# Substitutions in a helical minibinder against elongation factor P

The target, elongation factor P from Candidatus Berkelbacteria (possibly one domain of it): MLNIAQLKVGTKFEYKDEPWIVLESNHLKLGRGGGIQQLKIKNLLNGKIVNQNIKGNEKFEEADIQTKNIQFLYTSNDESFFMDCADFEQFIIKTDLIENKLKFIKSEQNVSGVFYQDKLIEINLPDKVTMKVIGAETGLKGDRQSAGTKPVTIETGAIIQAPLFIKKDDLIVINTQNGTYSERKK

The starting design, a 69-residue minibinder: DPDIEELIKMLEESIPATAEMLRITRKLEKKLPGSKKLEEIRENGMEILSILKKMREMAVEVRKELEAQ

Predicted structure:
Amino acid sequence: MLNIAQLKVGTKFEYKDEPWIVLESNHLKLGRGGGIQQLKIKNLLNGKIVNQNIKGNEKFEEADIQTKNIQFLYTSNDESFFMDCADFEQFIIKTDLIENKLKFIKSEQNVSGVFYQDKLIEINLPDKVTMKVIGAETGLKGDRQSAGTKPVTIETGAIIQAPLFIKKDDLIVINTQNGTYSERKK
Amino acid sequence: DPDIEELIKMLEESIPATAEMLRITRKLEKKLPGSKKLEEIRENGMEILSILKKMREMAVEVRKELEAQ
């Protein structure tokens, strides 16, 4: 059981029968009673963020959130399939929940899976990944490209902005959190 | 093209089947720790899975090429 003082940033708790994570926590002592905990919390199933005030006597259960190393298998229809790296158990997640991350997953890339009660609910990528450039156009400055960068296609099919000197078959390092070029790998 | 779609479907069925074979192999490894034969089956199975995933990626690219005709 968790009391309001234990609801700190990063705490995962059950609230209204769903798992939430504390993003911000502020304790206020006002008026004639006990304290109030002001929380900004994120629903781990749907990503909704709400502000919630909690009275000092309320108790909560910790949420059953686990992480596992998983590997991407493939996507079919609207579902994406992953495999646990240790025991090879398979898991499914709706593709639209991870669509922005899939563009940075290589077929042999291990990622971290976030599980709630044995269900895969989210994936986390390494901060940086190395990708092969499979398409890069040359000499497009006169076509009003941004200064010093151009679009390139990486091996997953995604398009990112990269320096003009990047060419097909180069290996580049990408920041997965914002989709930006970081460096060329030799 | 119905032939490329069938190929992709067969690859998409083979990938989870191979992952299931790996799961079973891991369970057997726990029953026979240190078995070199089970270790080889697992290592070869992982390579097969990697190859099947690459083959699926190639088949998807071939589908795009057929659509461009």

The site is built from target strands carrying Q71 to S76, F81, M83 and F88 to Q90, with A86, D87, S107 and E108 in loops. The binder meets it with two helices. Residues numbered 71 or higher belong to the target, and all lower numbers to the binder. Every structure and change in binding described here comes from computation, with no laboratory measurement.

## 1. Positions 26, 42 and 53

With R26→L, R42→K and K53→E, the binder is predicted to bind far worse than the starting design, which is retained. The variant has no reliable pose, so only the old contacts can guide an explanation. Both arginines lie against target F88, and R26 hydrogen-bonds to the backbone of A86, which a leucine side chain cannot do. K53 hydrogen-bonds to target Q71 and the backbones of F72 and S107. Glutamate is ill suited to that donor role and may also repel nearby E108.

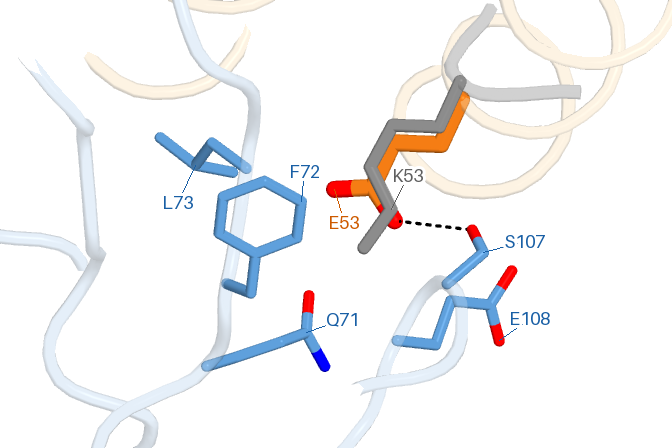
K53→E near target Q71, F72, S107 and E108, with the old side chain gray, the new one orange and target residues blue. Here and below, any dashes link polar atoms that lie close in one sampled model; the text counts only contacts that most of the models share.

## 2. Positions 12, 15 and 53

The substitutions E12→F, I15→F and K53→Y give a design predicted to bind worse, and none is kept. In helix 1, E12 hydrogen-bonds to target S76, while I15 rests on L73 and Y74. The new rings remove the carboxylate at 12 and the amine at 53 and add bulk throughout. Any of this could matter, but the variant's placement is too uncertain to tell.

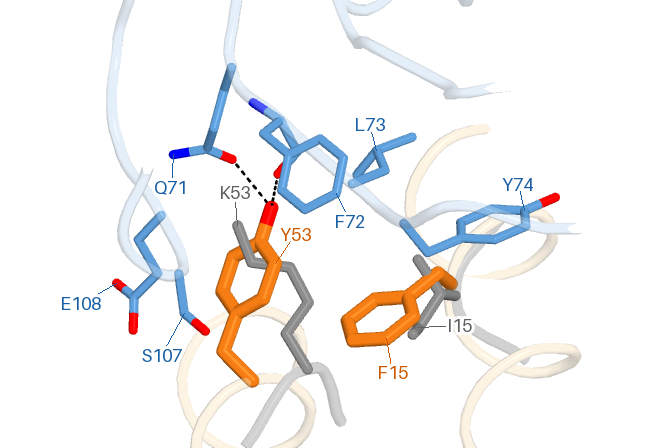
K53→Y and I15→F beside target Q71, F72, L73 and Y74.

## 3. Positions 15, 19 and 53

Combining I15→K, A19→T and K53→N, the binder is again predicted to bind worse, so the starting design stays. No dependable pose emerges. Lysine at 15 would bring a charge to hydrophobic target L73, and threonine adds a branch where A19 sits against M83 and Q90. Asparagine may be too short to reach the partners of K53.

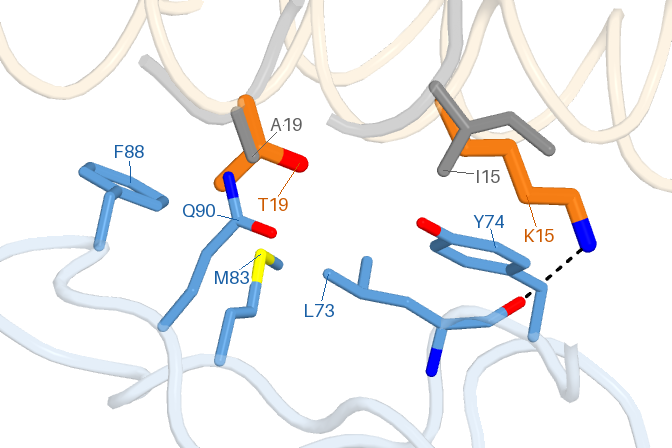
A19→T and I15→K with target L73, Y74, M83, F88 and Q90.

## 4. Positions 22, 50 and 64

The variant with L22→A, S50→K and K64→R is predicted to bind worse and is set aside. Its pose is unresolved. Alanine offers less surface than L22 does to target F88, and lysine replaces a serine that hydrogen-bonds to E108, so either could contribute. K64 has no lasting target contact to lose.

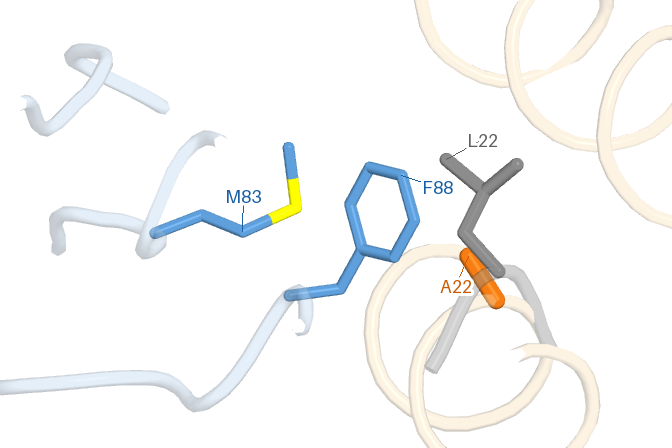
L22→A beside target M83 and F88.

## 5. Positions 20, 26 and 49

After E20→I, R26→Q and L49→M, the design is predicted to bind worse, leaving the starting sequence in place. E20 only grazes target Q90, whereas R26 engages A86 and F88, and L49 fits against L73 and M83. Glutamine's shorter reach or methionine's flexibility might loosen these contacts, though without a trustworthy pose neither idea can be checked.

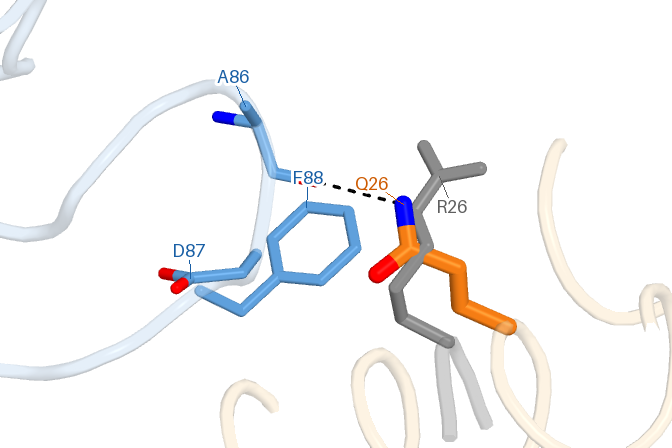
R26→Q near target A86, D87 and F88.

## 6. Positions 20, 45 and 56

With E20→D, G45→L and R56→H, the binder is predicted to bind far better, and this becomes the best design so far. The shorter D20 forms a hydrogen bond to target Q90, which E20 only brushes. H56 still lies against Y74 but gives up the arginine's hydrogen bond to the T75 backbone. Position 45 has no steady target contact before or after, although leucine favors a helix more than glycine does and may stiffen helix 2. The gain cannot be assigned to any one substitution, and all three are carried forward.

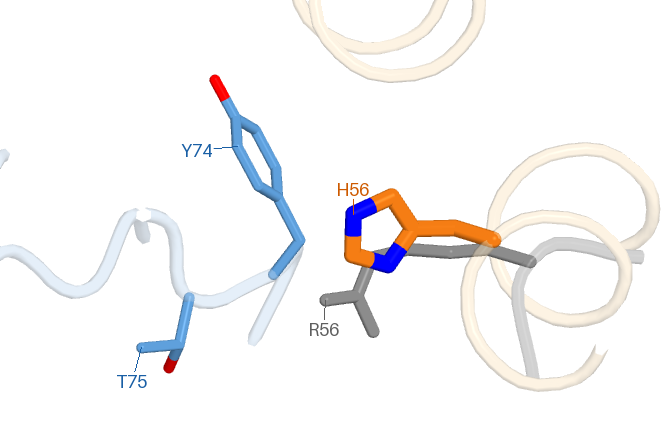
R56→H beside target Y74 and T75.

## 7. Positions 22, 50 and 53

Adding L22→W, S50→N and K53→Y yields a variant that is predicted to bind far worse than the best design so far, and it is discarded. In that parent, K53 forms a salt bridge with target E108, and S50 hydrogen-bonds to the same residue. Tyrosine cannot supply the charge, and tryptophan may crowd F88. These remain inferences, since the variant cannot be placed with confidence.

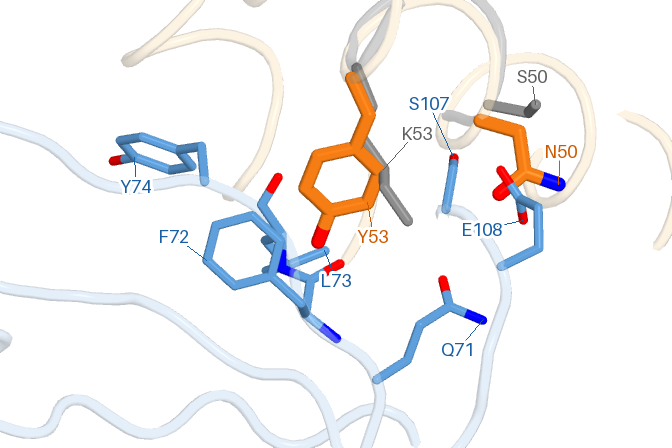
K53→Y and S50→N, laid onto the earlier design's pose, near target Q71, F72, L73 and E108.

## 8. Positions 15, 22 and 42

The design carrying I15→F, L22→F and R42→Q is predicted to bind far worse and goes no further. F15 keeps the contacts with target L73 and Y74, F22 touches D87 as well as F88, and A19 now reaches F88. However, Q42 no longer holds F88, E12 loses its backbone hydrogen bond to Y74, and P16 loses its contacts with Y74 and Q90. The larger rings may displace helix 1, though the loss at 42 could also contribute.

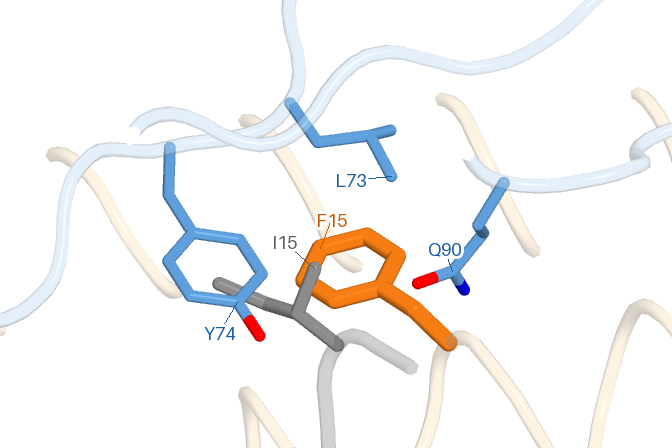
I15→F with target L73, Y74 and Q90.

## 9. Position 10

With M10→A alone, the binder is predicted to bind about as well as before, and methionine is retained. Neither side chain makes a steady target contact, and both suit a helix, which probably explains the indifference.

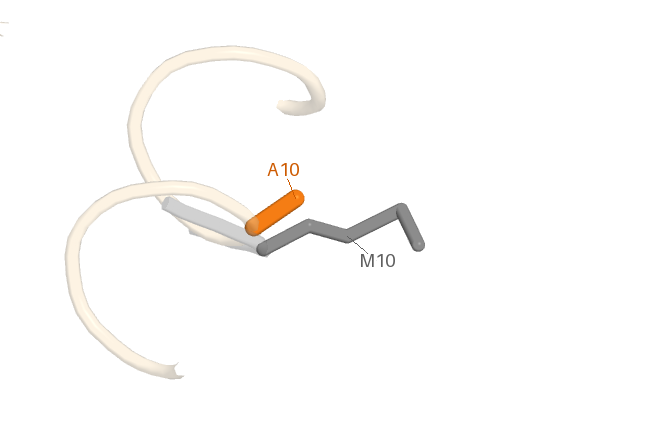
M10→A, with no target residue close enough to be drawn.

## 10. Positions 20, 22 and 56

Together, D20→E, L22→A and H56→R give a design predicted to bind far worse, so none is adopted. Positions 20 and 56 revert to their starting residues. The hydrogen bond to target Q90 fades to a glancing touch, and R56 bonds to the T75 backbone without resting on Y74. A22 still touches F88, and M46 gains contact with M83. The result is consistent with a benefit from D20 or H56, but the smaller side chain at 22 confounds the comparison.

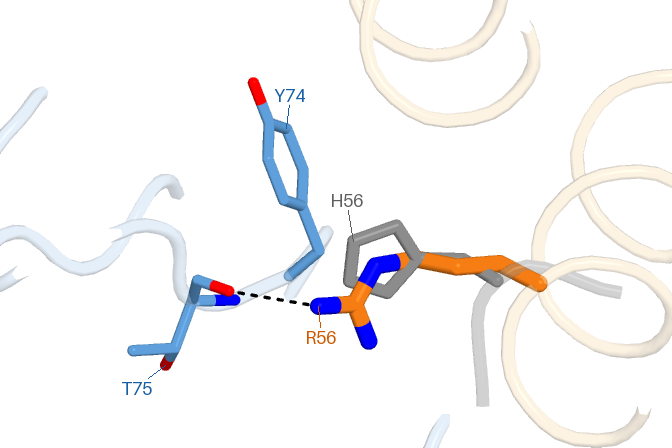
H56→R next to target Y74 and T75.

## 11. Position 22

The single substitution L22→G produces a binder predicted to bind worse, and leucine stays. Glycine scarcely reaches target F88. The neighbors suffer too, as R23 loses contact with E89 and R26 with F88, although M46 picks up M83. Leucine therefore appears to support the packing around F88, and glycine may also weaken the helix.

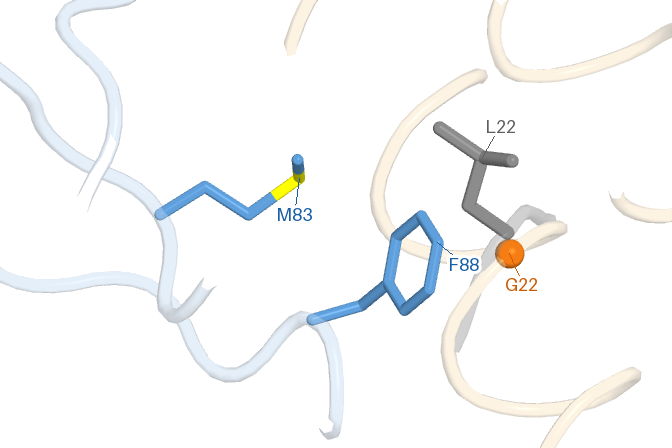
L22→G near target M83 and F88.

## 12. Position 12

With only E12→H, the design is predicted to bind far worse, and the substitution is dropped. Histidine still lies against target Y74, but the hydrogen bond to S76 and the backbone hydrogen bond to Y74 are gone. H56 also leaves Y74, while L22 gains contact with M83. Glutamate's flexible chain and carboxylate seem to secure this end of the interface in a way the ring does not.

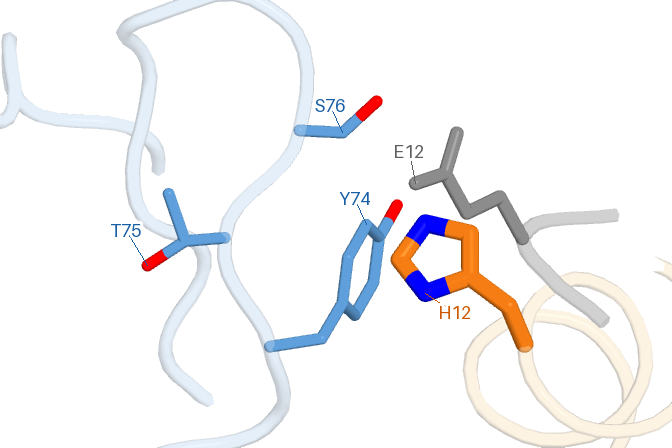
E12→H with target Y74, T75 and S76.

## 13. Position 12

Under E12→V, the binder is predicted to bind worse, so glutamate remains. Like histidine, valine touches target Y74 but loses the hydrogen bonds, and H56 again parts from Y74. The shared pattern suggests that packing alone is insufficient here. The contacts do not explain why valine costs less than histidine.

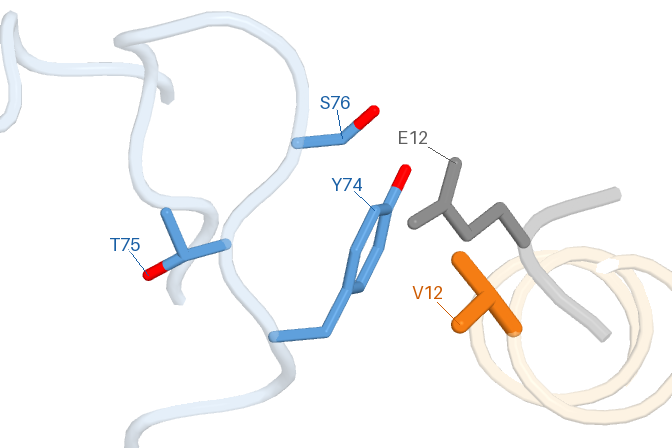
E12→V with target Y74, T75 and S76.

## 14. Position 22

On its own, L22→Y gives a variant predicted to bind far worse, and it is rejected. No credible pose is found. The space that leucine fills beside target F88 may be too tight for a rigid ring with a polar tip. Read with the glycine result and the combinations containing alanine, phenylalanine or tryptophan, this suggests a preference for a medium-sized aliphatic side chain.

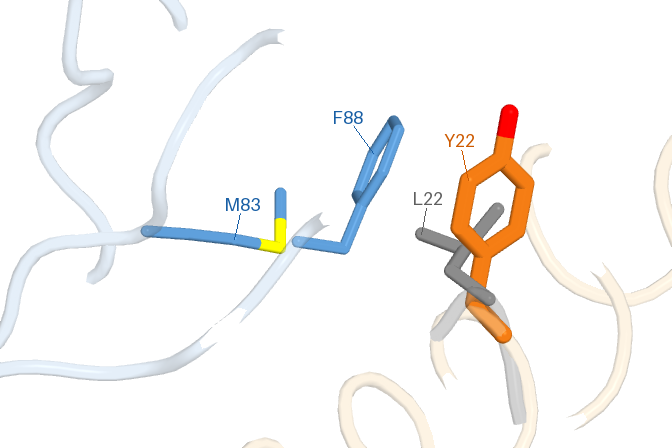
L22→Y near target M83 and F88.

## 15. Positions 26, 42 and 53

The combination R26→L, R42→A and K53→Y is predicted to bind far worse, and the best design so far is unchanged. Again the pose is uncertain. The variant removes both arginines flanking target F88 and the lysine that engages Q71, F72 and E108. As in trial 1, several long, positively charged side chains change at once, so their separate contributions are unknown.

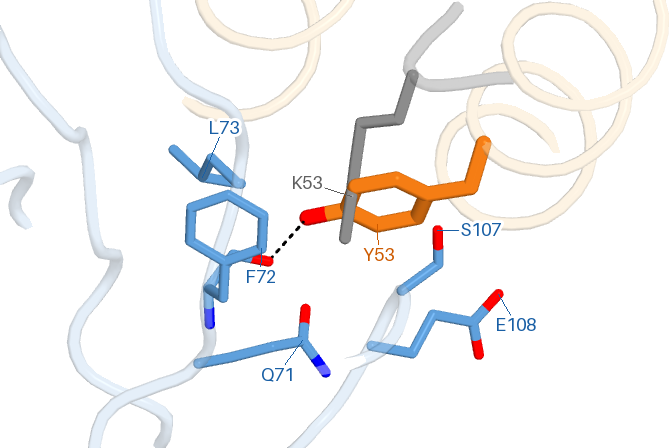
K53→Y among target Q71, F72, L73, S107 and E108.

## 16. Position 16

With P16→H, the binder is predicted to bind better, and histidine is carried forward into the best design so far. Proline rests on target Y74 and makes a backbone hydrogen bond to Q90. Histidine keeps these contacts, adds hydrogen bonds to Y74 and Q90, and reaches F81. Elsewhere, L22 gains contact with M83, and E12 loses its backbone hydrogen bond to Y74. A small ring that can both donate and accept hydrogen bonds seems well matched to this aromatic and polar patch. Removing proline may also relieve strain in helix 1.

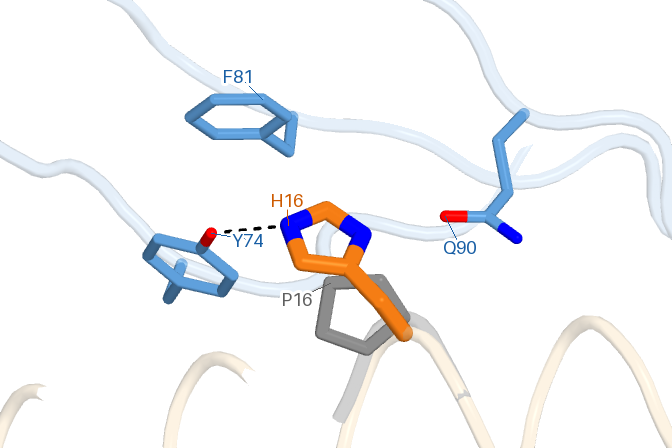
P16→H among target Y74, F81 and Q90.

## 17. Positions 16, 26 and 49

Introducing H16→Y, R26→Y and L49→A leaves a design predicted to bind far worse, and its parent is kept. Y16 touches target Q90 and retains the backbone hydrogen bond, but lacks histidine's other hydrogen bonds and its packing with Y74 and F81. Y26 lies against D87 and F88 without bonding to A86, and A49 falls short of L73 and M83. K53 also loses S107, and H56 loses Y74. The losses span both helices and cannot be traced to one substitution.

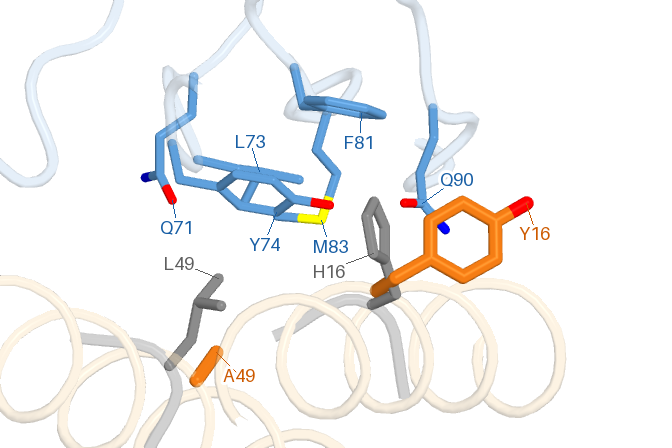
H16→Y and L49→A with target L73, Y74, F81, M83 and Q90.

## The final design and what the target favors

The best design overall comes from trial 16 and carries P16→H, E20→D, G45→L and R56→H. It has a confidently modelled interface and is predicted to bind far better than the starting design.

Final sequence: DPDIEELIKMLEESIHATADMLRITRKLEKKLPGSKKLEEIRENLMEILSILKKMHEMAVEVRKELEAQ

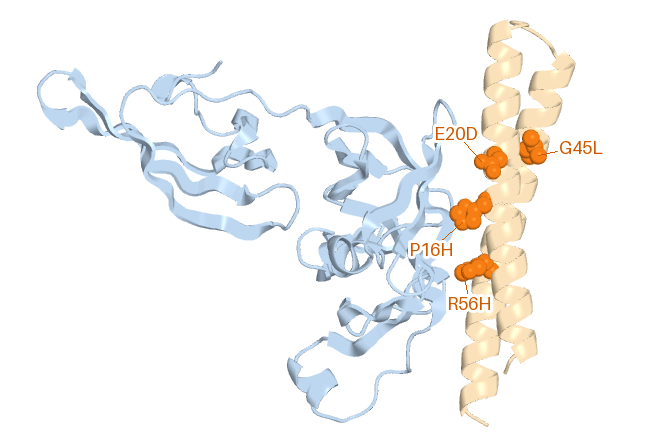
The whole final complex, with the target pale blue, the binder pale orange and side chains that differ from the start as orange spheres.

The predictions favor a binder that covers the target's hydrophobic strand surface and makes hydrogen bonds along its edges. Single substitutions give the firmest support to glutamate at 12 for target S76, histidine at 16 for Y74, F81 and Q90, and leucine at 22 for M83 and F88. D20 near Q90, L45 within helix 2 and H56 against Y74 are favored as a group.

Evidence from combined substitutions, which is less direct, favors aliphatic I15 and L49 over target L73, long R26 and R42 around F88, and the amine of K53 beside Q71 and the backbones of F72 and S107. The predictions argue against replacing these polar contacts with aromatic bulk, removing the carboxylate at 12, or making position 22 much smaller or larger than leucine.